Designing a nanobody against 5-oxoprolinase subunit B

The target is 5-oxoprolinase subunit B from Rhodobacterales, or possibly one domain of it: MRHPQADRFPELCPFGMDGFLVRFALGFSEQANRAARDFGAEAARLPGVCEVVPALASVQIRLDLAQVDRAQGAAALRGLIRERDWLDRAEVRAQRCWHLPISFDGDDAPGLAQAAAKTGLGEAAAVAQILDARPRILAIGFAPGQPYLGLLPRPWDFPRRDSLADVPAGALTVAIRQLVLFANPSPTGWLQIARTAFRPFQPEADDPMPLRPGDMIRFHRISAAERLTLAESGDMGGARLEYLT

The starting binder is a nanobody (VHH): EVQLVESGGGLVQPGGSLRLSCAASGRTLSLLDMAWFRQAPGQEREFVAGIDLIDDSTLYADSVRGRFTNSRDNSKNTLYLQMNSLRAEDTAVYYCAAETRLYFLLGVRPEDYDYWGQGTLVTVSS

This is the structural model for those sequences.
């Protein structure tokens, strides 16, 4: 459903006792996702903002109520909303690319055959599309450090299942042209097509959530045996960061 | 602000049916997901069924799949849970929950939801 003039996006909504949610659309769009990230970056500079969590089409903003009250925070956020047309912005090139080793072997990919069938590709072609994709991190959330990636090519535009299956930590799952890398064991309606040794949340590290919204991901195929070896080597699981020019 | 009020709980015999309702009020246009959870005595809240309010796609726990149907009436801001073929193990307090952030995952854990109703008791007993 579309209601562009009557709804007046972006919309400022109360959220919890100490914060707000700024929404840029009812559903996902690349424009709303960019707007959420861009707005979040600027909102983080406002006095009294202590946490900013961009999501797929919205951004959660938490205030330190010892510095500002809710009315002051709301006024600042409304001012920022008015400063720009947040939805009319050009795509920004990725600044960082993560190289993630992933395994499609056996128990690492229990949903691969089903996902490939849904795409109308053979399994080898489906795997090749994932390996050739350069998705962007659209949001981090649901669990600490957990990335949502997209968009995949159009054959991956299929709905999640209406039933749950358990996936392990490191599961790479697919639906609706997107991937989710699960930080923790979870039930999900998404199809697990691969697994990584990389841990998105590393509480003992200097940077405990190394992934950032807007980062590009590049996948590299490994065996299940290699994944297990990389898991023993540390929380990066063989992931490496490249800065792009 | 969002408020959720459940209704429709009660006593029913095994094999019977019951329909739960969750009425949402307040800033309901900001809601993106709703779900039903349940809690039996001595147990943690467990996911029962969820619905994405944008595209109406649904998700069910295996224990209820095929017996329970999640649906909604947009004109009344009401979520329904139709429960058929009820069993003694379905006895629990049923909670409606909602959240406003778009993560593409229908949340299946209580901490994924920002708003909760008071609960409605369902007892399945012969």
């Amino acid at each position: 459903m579309r209601h562009p003039q009557a709804d007046r996006f972006p919309e400022l909504c109360p959220f919890g006792m100490d914060g707000f949610l700024v929404r840029f659309a009812l559903g996902f769009s690349e424009q709303a996702n960019r707007a959420a990230r861009d707005f979040g970056a600027e909102a983080a500079r406002l006095p009294g903002v202590c946490e900013v969590v961009p999501a797929l089409a919205s951004v959660q903003i938490r205030l330190d109520l010892a510095q500002v009250d809710r009315a002051q925070g709301a006024a600042a956020l409304r001012g920022l909303i008015r400063e720009r047309d947040w939805l009319d912005r050009a795509e920004v090139r990725a600044q960082r690319c993560w190289h993630l080793p992933i395994s499609f072997d056996g128990d690492d990919a229990p949903g691969l055959a089903q996902a490939a069938a849904k795409t109308g590709l053979g399994e080898a072609a489906a795997v090749a599309q994932i390996l050739d994709a350069r998705p962007r991190i659209l949001a981090i959330g649901f669990a600490p450090g957990q990335p949502y990636l997209g968009l995949l090519p159009r054959p991956w535009d299929f709905p999640r299942r209406d039933s749950l299956a358990d996936v392990p930590a490191g599961a790479l799952t697919v639906a609706i042209r997107q991937l989710v890398l699960f930080a923790n064991p979870s039930p999900t309606g998404w199809l697990q097509i691969a697994r990584t040794a990389f841990r998105p949340f590393q509480p003992e590290a200097d940077d405990p959530m190394p992934l950032r919204p807007g980062d590009m991901i590049r996948f590299h195929r490994i065996s299940a045996a290699e994944r297990l070896t990389l898991a023993e080597s540390g929380d990066m699981g063989g992931a490496r960061l490249e800065y792009l020019t | 602000e969002v408020q959720l009020v459940e209704s429709g709980g009660g006593l029913v015999q095994p094999g019977g049916s019951l329909r739960l309702s969750c009425a949402a009020s307040g800033r309901t246009l900001s809601l993106l997901d709703m779900a039903w959870f349940r809690q039996a005595p001595g147990q943690e809240r467990e996911f029962v069924a969820g619905i994405d309010l944008i595209d109406d796609s649904t998700l069910y726990a295996d224990s209820v799949r095929g017996r329970f149907t999640n649906s909604r009436d947009n004109s009344k801001n009401t979520l329904y849970l139709q429960m058929n073929s009820l069993r003694a193990e379905d006895t629990a307090v049923y909670y409606c929950a909602a959240e406003t952030r778009l993560y593409f995952l229908l949340g299946v854990r209580p901490e994924d939801y920002d708003y909760w109703g008071q609960g409605t008791l369902v007892t399945v007993s012969s």

The target site includes a largely hydrophobic surface around Ala55, Leu56, Phe142, Tyr148 and Trp190, which meets the binder's CDR3. A more polar target loop, Arg160 to Leu164, faces CDR2 and the framework, while CDR1 lies near target Arg23. Numbering is sequential along each chain and follows no antibody scheme.

All structures and binding changes here come from computation, and none has been checked by experiment. Each variant is made from, and compared with, the baseline, the best design so far.

1. Q: Leu31 in CDR1 only grazes target Arg23. What does L31M do?

A: It brings a large predicted gain and becomes the baseline. Met31 rests against target Cys13 and Arg23, probably because its longer, flexible chain reaches further. Binder Arg27 leaves target Pro14, but CDR3 adds contacts, including a hydrogen bond from Arg101 to the backbone of target Leu26.

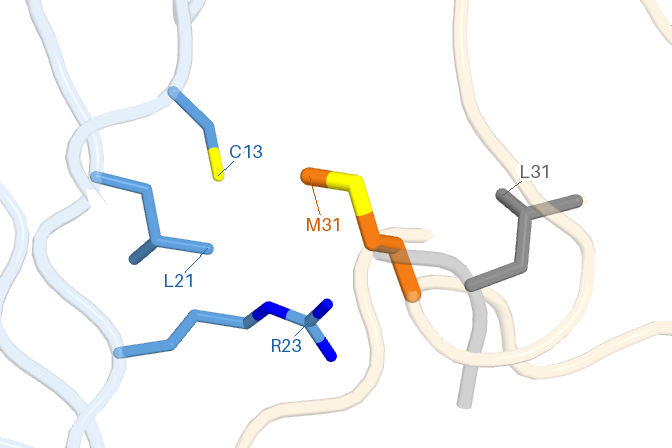
L31M, with the old side chain gray, the new one orange, and target Cys13, Leu21 and Arg23 blue. Each close-up shows one of several predicted models, with close polar atoms joined by dashes; the text counts only contacts that most of the models share.

2. Q: Ser57 in CDR2 hydrogen-bonds to target Arg160. How does S57Y fare?

A: It is predicted to impair binding, so the baseline stands. Tyr57 lies against target Arg160 and Arg161 and hydrogen-bonds to the latter's backbone. Losses elsewhere may outweigh this: binder Arg101 gives up its bond to target Leu26, and binder Leu102 leaves target Ala55.

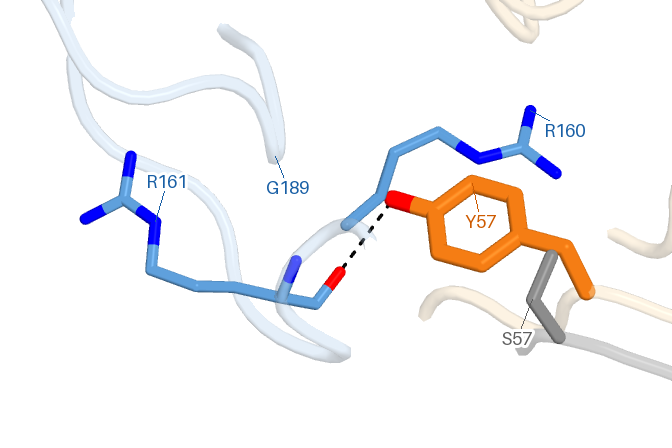
S57Y beside target Arg160, Arg161 and Gly189.

3. Q: Tyr103 in CDR3 touches target Ala55, Ala139 through Phe142, and Tyr148, and hydrogen-bonds to the Ile140 backbone. What if Y103G accompanies S57Y, which again replaces the serine bonded to target Arg160?

A: The pair is expected to help, and both mutations join L31M in the baseline. Tyr57 again bonds to the target backbone, while Gly103 merely brushes target Leu56. Binder Phe104 takes over contacts with target Ala55, Ala139 and Ile140. Only Y103G separates this design from variant 2, which suggests that removing one ring lets its neighbor settle onto the hydrophobic surface.

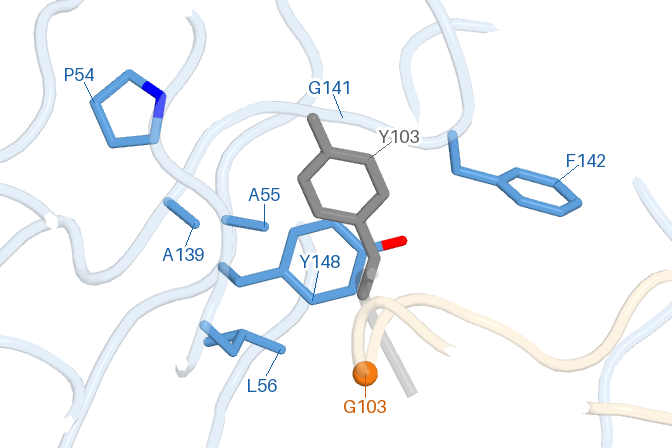
Y103G among target residues including Ala55, Leu56, Ala139 and Tyr148.

4. Q: Leu105 in CDR3 contacts target Phe142, Tyr148, Val180, Phe182 and Trp190, and its backbone hydrogen-bonds to Tyr148. What follows from L105S?

A: Predicted binding is about the same, and the baseline keeps leucine. Ser105 retains the backbone bond and the contact with target Phe142. It also adds a hydrogen bond to target Tyr148, which may offset the lost hydrophobic packing.

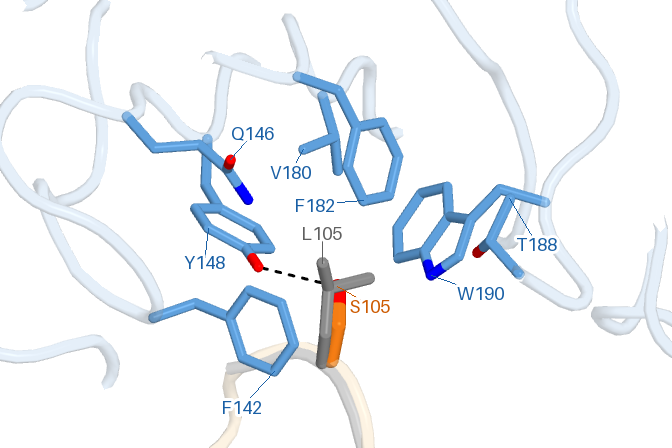
L105S with nearby target residues, including Phe142, Tyr148 and Trp190.

5. Q: In CDR3, Leu102 touches target Leu21 and Ala55 and shares a backbone hydrogen bond with target Leu56, while Val108 touches target Leu164 and Pro187. What about L102W with V108L?

A: This is a far poorer predicted binder, and it cannot be placed reliably on the target. The larger side chains may crowd snug positions, though neither mutation can be blamed individually.

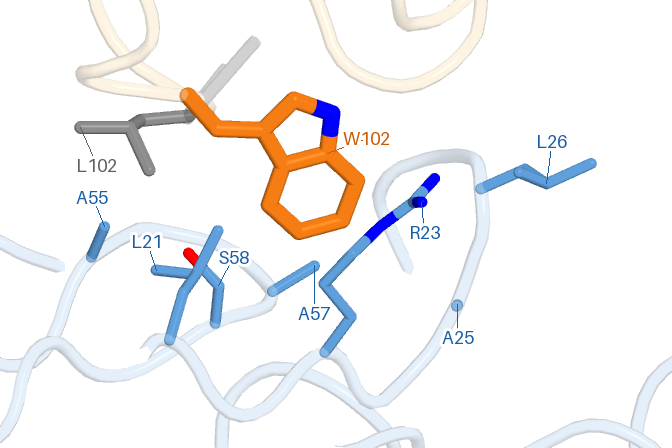
L102W near target residues including Leu21, Arg23 and Ala55.

6. Q: Gly107 in CDR3 makes only faint contact with target Phe142. What is the effect of G107I?

A: It is expected to hurt greatly, and no dependable bound structure emerges. Glycine permits backbone angles that a branched residue resists, so the loop may need its flexibility or its small size here.

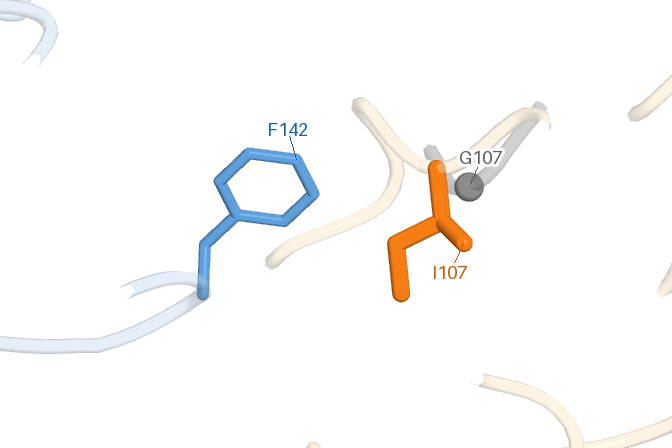
G107I beside target Phe142.

7. Q: In CDR3, Thr100 rests on target Phe15 and Leu106 skims target Phe142. How do T100V and L106Y fare together?

A: The result is a large predicted loss. Both new residues keep much the same contacts, but binder Arg101 loses its bond to target Leu26. A subtle change in loop shape is possible, and either mutation could cause it.

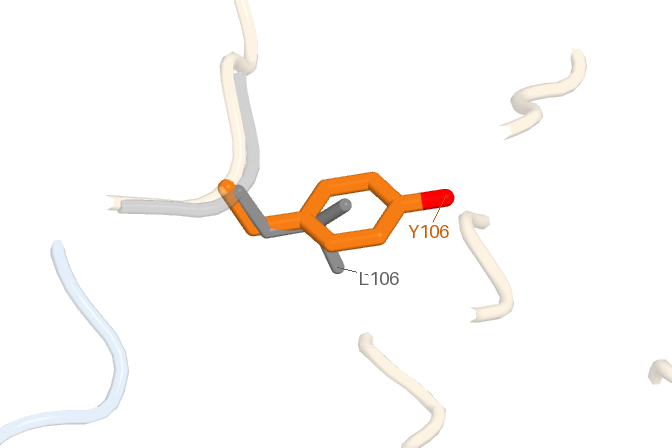
L106Y, with no target residue close enough to draw.

8. Q: Thr28 in CDR1 has no lasting contact with the target. What happens with T28A?

A: The mutation is predicted to impair binding severely. The nanobody shifts, bringing Ala28 against target Phe15 and Leu21, with a backbone hydrogen bond to target Gln60. Binder Phe47, Ile54 and Leu59 lose contacts with target Leu164, Leu26 and Ser163, respectively. The shift appears costly, although the contacts do not reveal why it occurs.

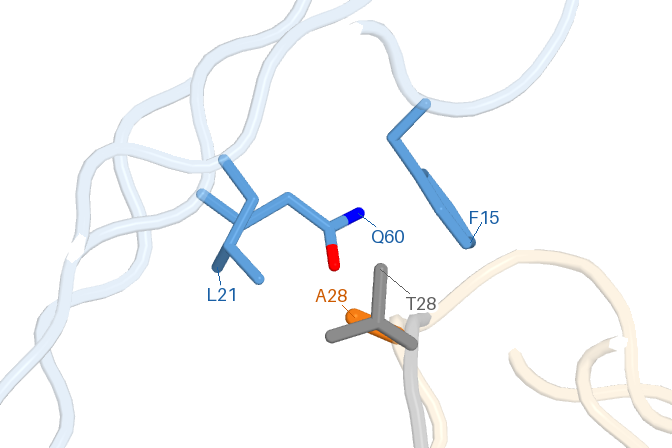
T28A with target Phe15, Leu21 and Gln60, the old binder laid onto the new pose.

9. Q: In CDR2, Tyr57 engages target Arg160 and the Arg161 backbone, while Leu59 lies along target Asp162, Ser163 and Leu164. What do Y57W and L59N do?

A: Together they are expected to hurt badly, and the binding geometry becomes uncertain. A bulkier ring and a more polar neighbor face the same target loop, so either could disturb the fit.

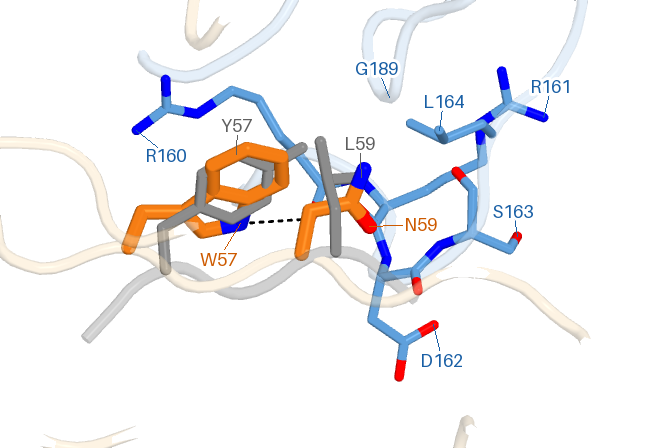
Y57W and L59N with target Arg160 through Leu164, and Gly189.

10. Q: Asp55 in CDR2 forms a salt bridge with target Arg160. Phe104 in CDR3 covers target Ala55, Leu56, Ala139 through Phe142, and Tyr148. What comes of D55Y with F104N?

A: A large predicted loss follows, with no trustworthy placement on the target. The pair removes both a negative charge and a broad hydrophobic contact, and either removal could account for the result.

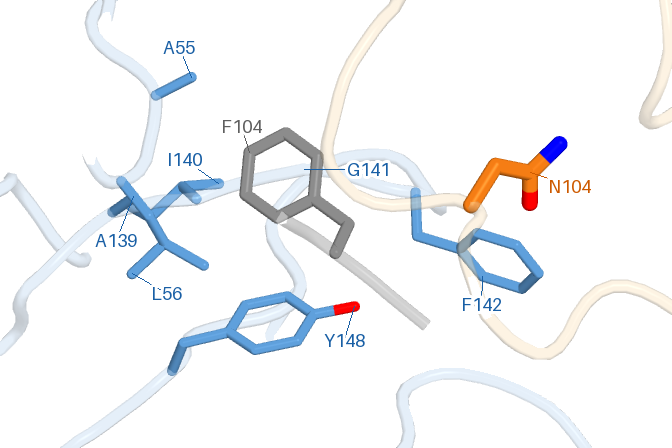
F104N laid onto the earlier design's pose, near target residues including Ala55, Ile140 and Tyr148.

11. Q: Leu59 in CDR2 lines target Asp162 through Leu164, and Leu105 in CDR3 meets the hydrophobic cluster around target Tyr148. How do L59I and L105I compare with the baseline?

A: Predicted binding is essentially unchanged, and neither mutation is carried forward. Both isoleucines keep the leucines' contacts, so different branching seems acceptable when size and hydrophobicity are preserved.

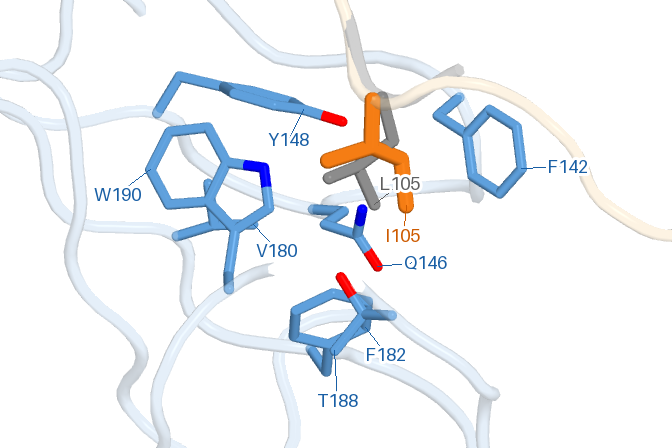
L105I among target residues including Tyr148, Val180 and Phe182.

12. Q: Leu106 in CDR3 hardly reaches target Phe142. What does L106K do?

A: It gives a much poorer predicted binder. Lys106 is just as peripheral, yet binder Ile54 and Arg101 both lose interactions with target Leu26. Leucine may support the shape of CDR3 in a way that a charged side chain cannot.

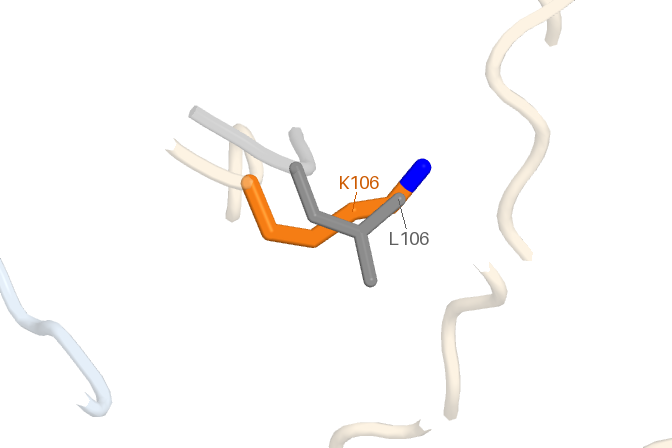
L106K, with no target residue within drawing distance.

13. Q: Tyr57 in CDR2 meets target Arg160 and Arg161, and Leu105 in CDR3 sits in the cluster around target Tyr148. What about Y57V with L105D?

A: The pair is predicted to impair binding greatly, leaving the bound arrangement unresolved. Valine cannot make tyrosine's side-chain hydrogen bond. Since serine is tolerated at binder position 105, any penalty from aspartate probably reflects its charge, but the two effects cannot be separated.

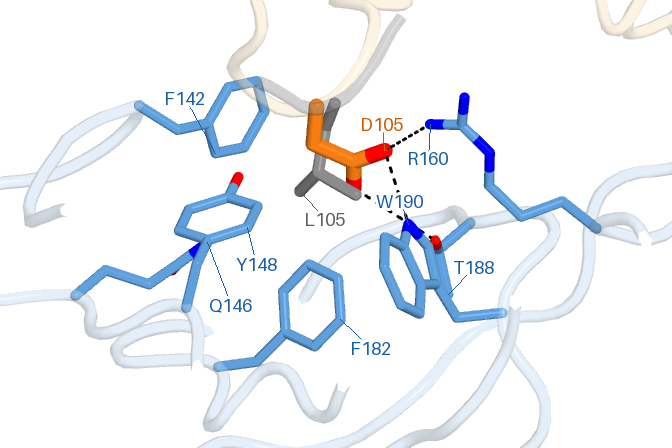
L105D near target residues including Phe142, Tyr148, Arg160 and Trp190.

14. Q: Phe104 in CDR3 spans the target surface from Ala55 and Leu56 to Phe142 and Tyr148. How does F104L fare?

A: The predicted loss is large. Of those partners, Leu104 keeps only target Leu56. Binder Asp52 regains a salt bridge to target Arg160, while binder Arg101 loses its bond to target Leu26. Hydrophobicity alone seems insufficient, and the broad, flat ring probably matters.

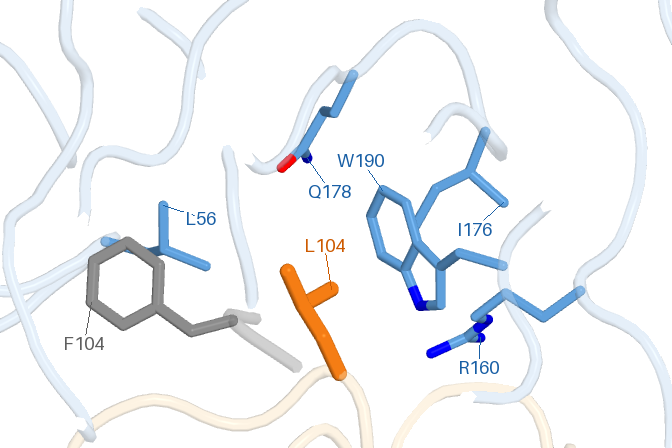
F104L with target Leu56, Arg160, Ile176, Gln178 and Trp190, the old binder laid onto the new pose.

15. Q: Ser30 in CDR1 lightly touches target Arg23 and Leu26, and Tyr57 in CDR2 engages target Arg160 and Arg161. What happens with S30G and Y57W?

A: They are expected to hurt substantially. Gly30 still grazes target Arg23, and Trp57 stays against target Arg160 but lacks the bond to Arg161. Binder Phe47 leaves target Leu164, and binder Tyr60 loses its backbone bond to target Asp162. Despite some new contacts, the fit along this loop may suffer, through either mutation.

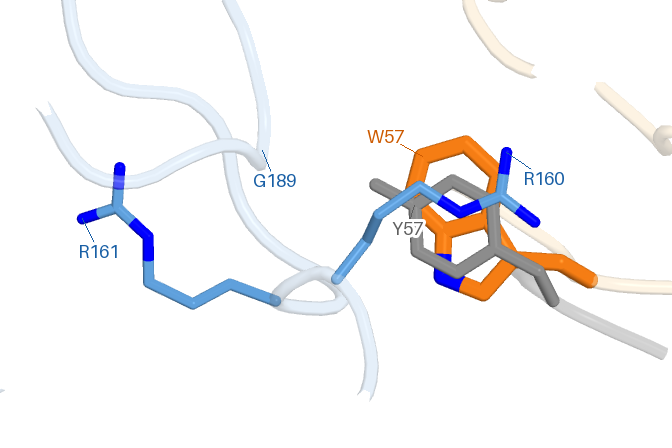
Y57W beside target Arg160, Arg161 and Gly189.

16. Q: Leu105 in CDR3 contacts target Val180 and the aromatic Phe142, Tyr148, Phe182 and Trp190. What is the effect of L105F?

A: This variant is a far poorer predicted binder. Phe105 lacks the contacts with target Val180 and Trp190 and the backbone bond to target Tyr148, while binder Phe104 leaves target Leu56. Because serine and isoleucine both preserve that bond, the ring is probably too bulky.

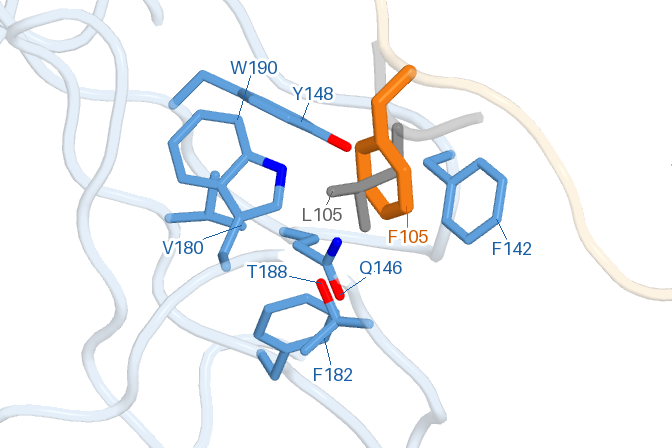
L105F among target residues including Tyr148, Val180 and Trp190.

17. Q: Tyr57 in CDR2 leans on target Arg160 and hydrogen-bonds to the Arg161 backbone. What does Y57K do?

A: It brings a large predicted loss, and the modelled complex is too uncertain to read contacts from. Repulsion between lysine and the target's arginines is a plausible cause.

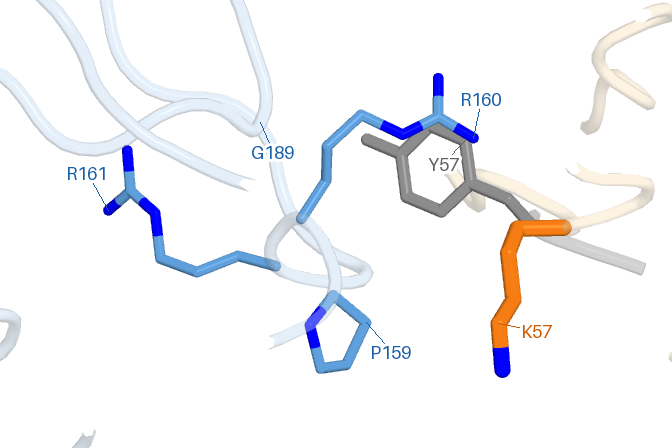
Y57K with target Pro159, Arg160, Arg161 and Gly189.

The best design overall is variant 3, which carries L31M, S57Y and Y103G and is a far better predicted binder than the start: EVQLVESGGGLVQPGGSLRLSCAASGRTLSMLDMAWFRQAPGQEREFVAGIDLIDDYTLYADSVRGRFTNSRDNSKNTLYLQMNSLRAEDTAVYYCAAETRLGFLLGVRPEDYDYWGQGTLVTVSS

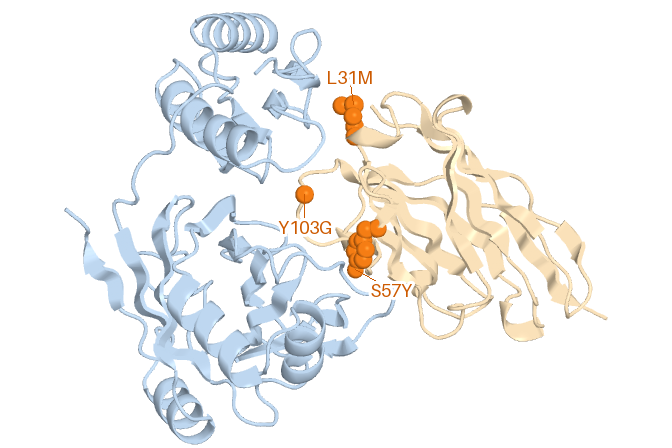
The final complex, with the target pale blue, the binder pale orange and the side chains that differ from the start as orange spheres.

The predictions favor an interface built around CDR3. Binder Phe104 supplies a broad aromatic face, with glycine at 103 apparently making room for it. Binder position 105 accepts leucine, isoleucine or serine, each keeping the backbone bond to target Tyr148. In CDR1, methionine is favored at 31. The bond from binder Arg101 to target Leu26 also looks worth preserving, as it disappears in several poorer variants.

Along the target's Arg160 to Leu164 loop, the favored design offers acidic Asp55, hydrophobic Leu59 and framework contacts from Phe47, Tyr60 and Arg65. It also has Tyr57, although tyrosine shows no advantage over serine when introduced alone.

The predictions argue against giving the binder lysine at 57 or 106, leucine at 104 or phenylalanine at 105, and against enlarging 102 and 108 together. They also favor keeping binder Thr28, Leu106 and Gly107, which make little contact with the target but may hold the loops in shape.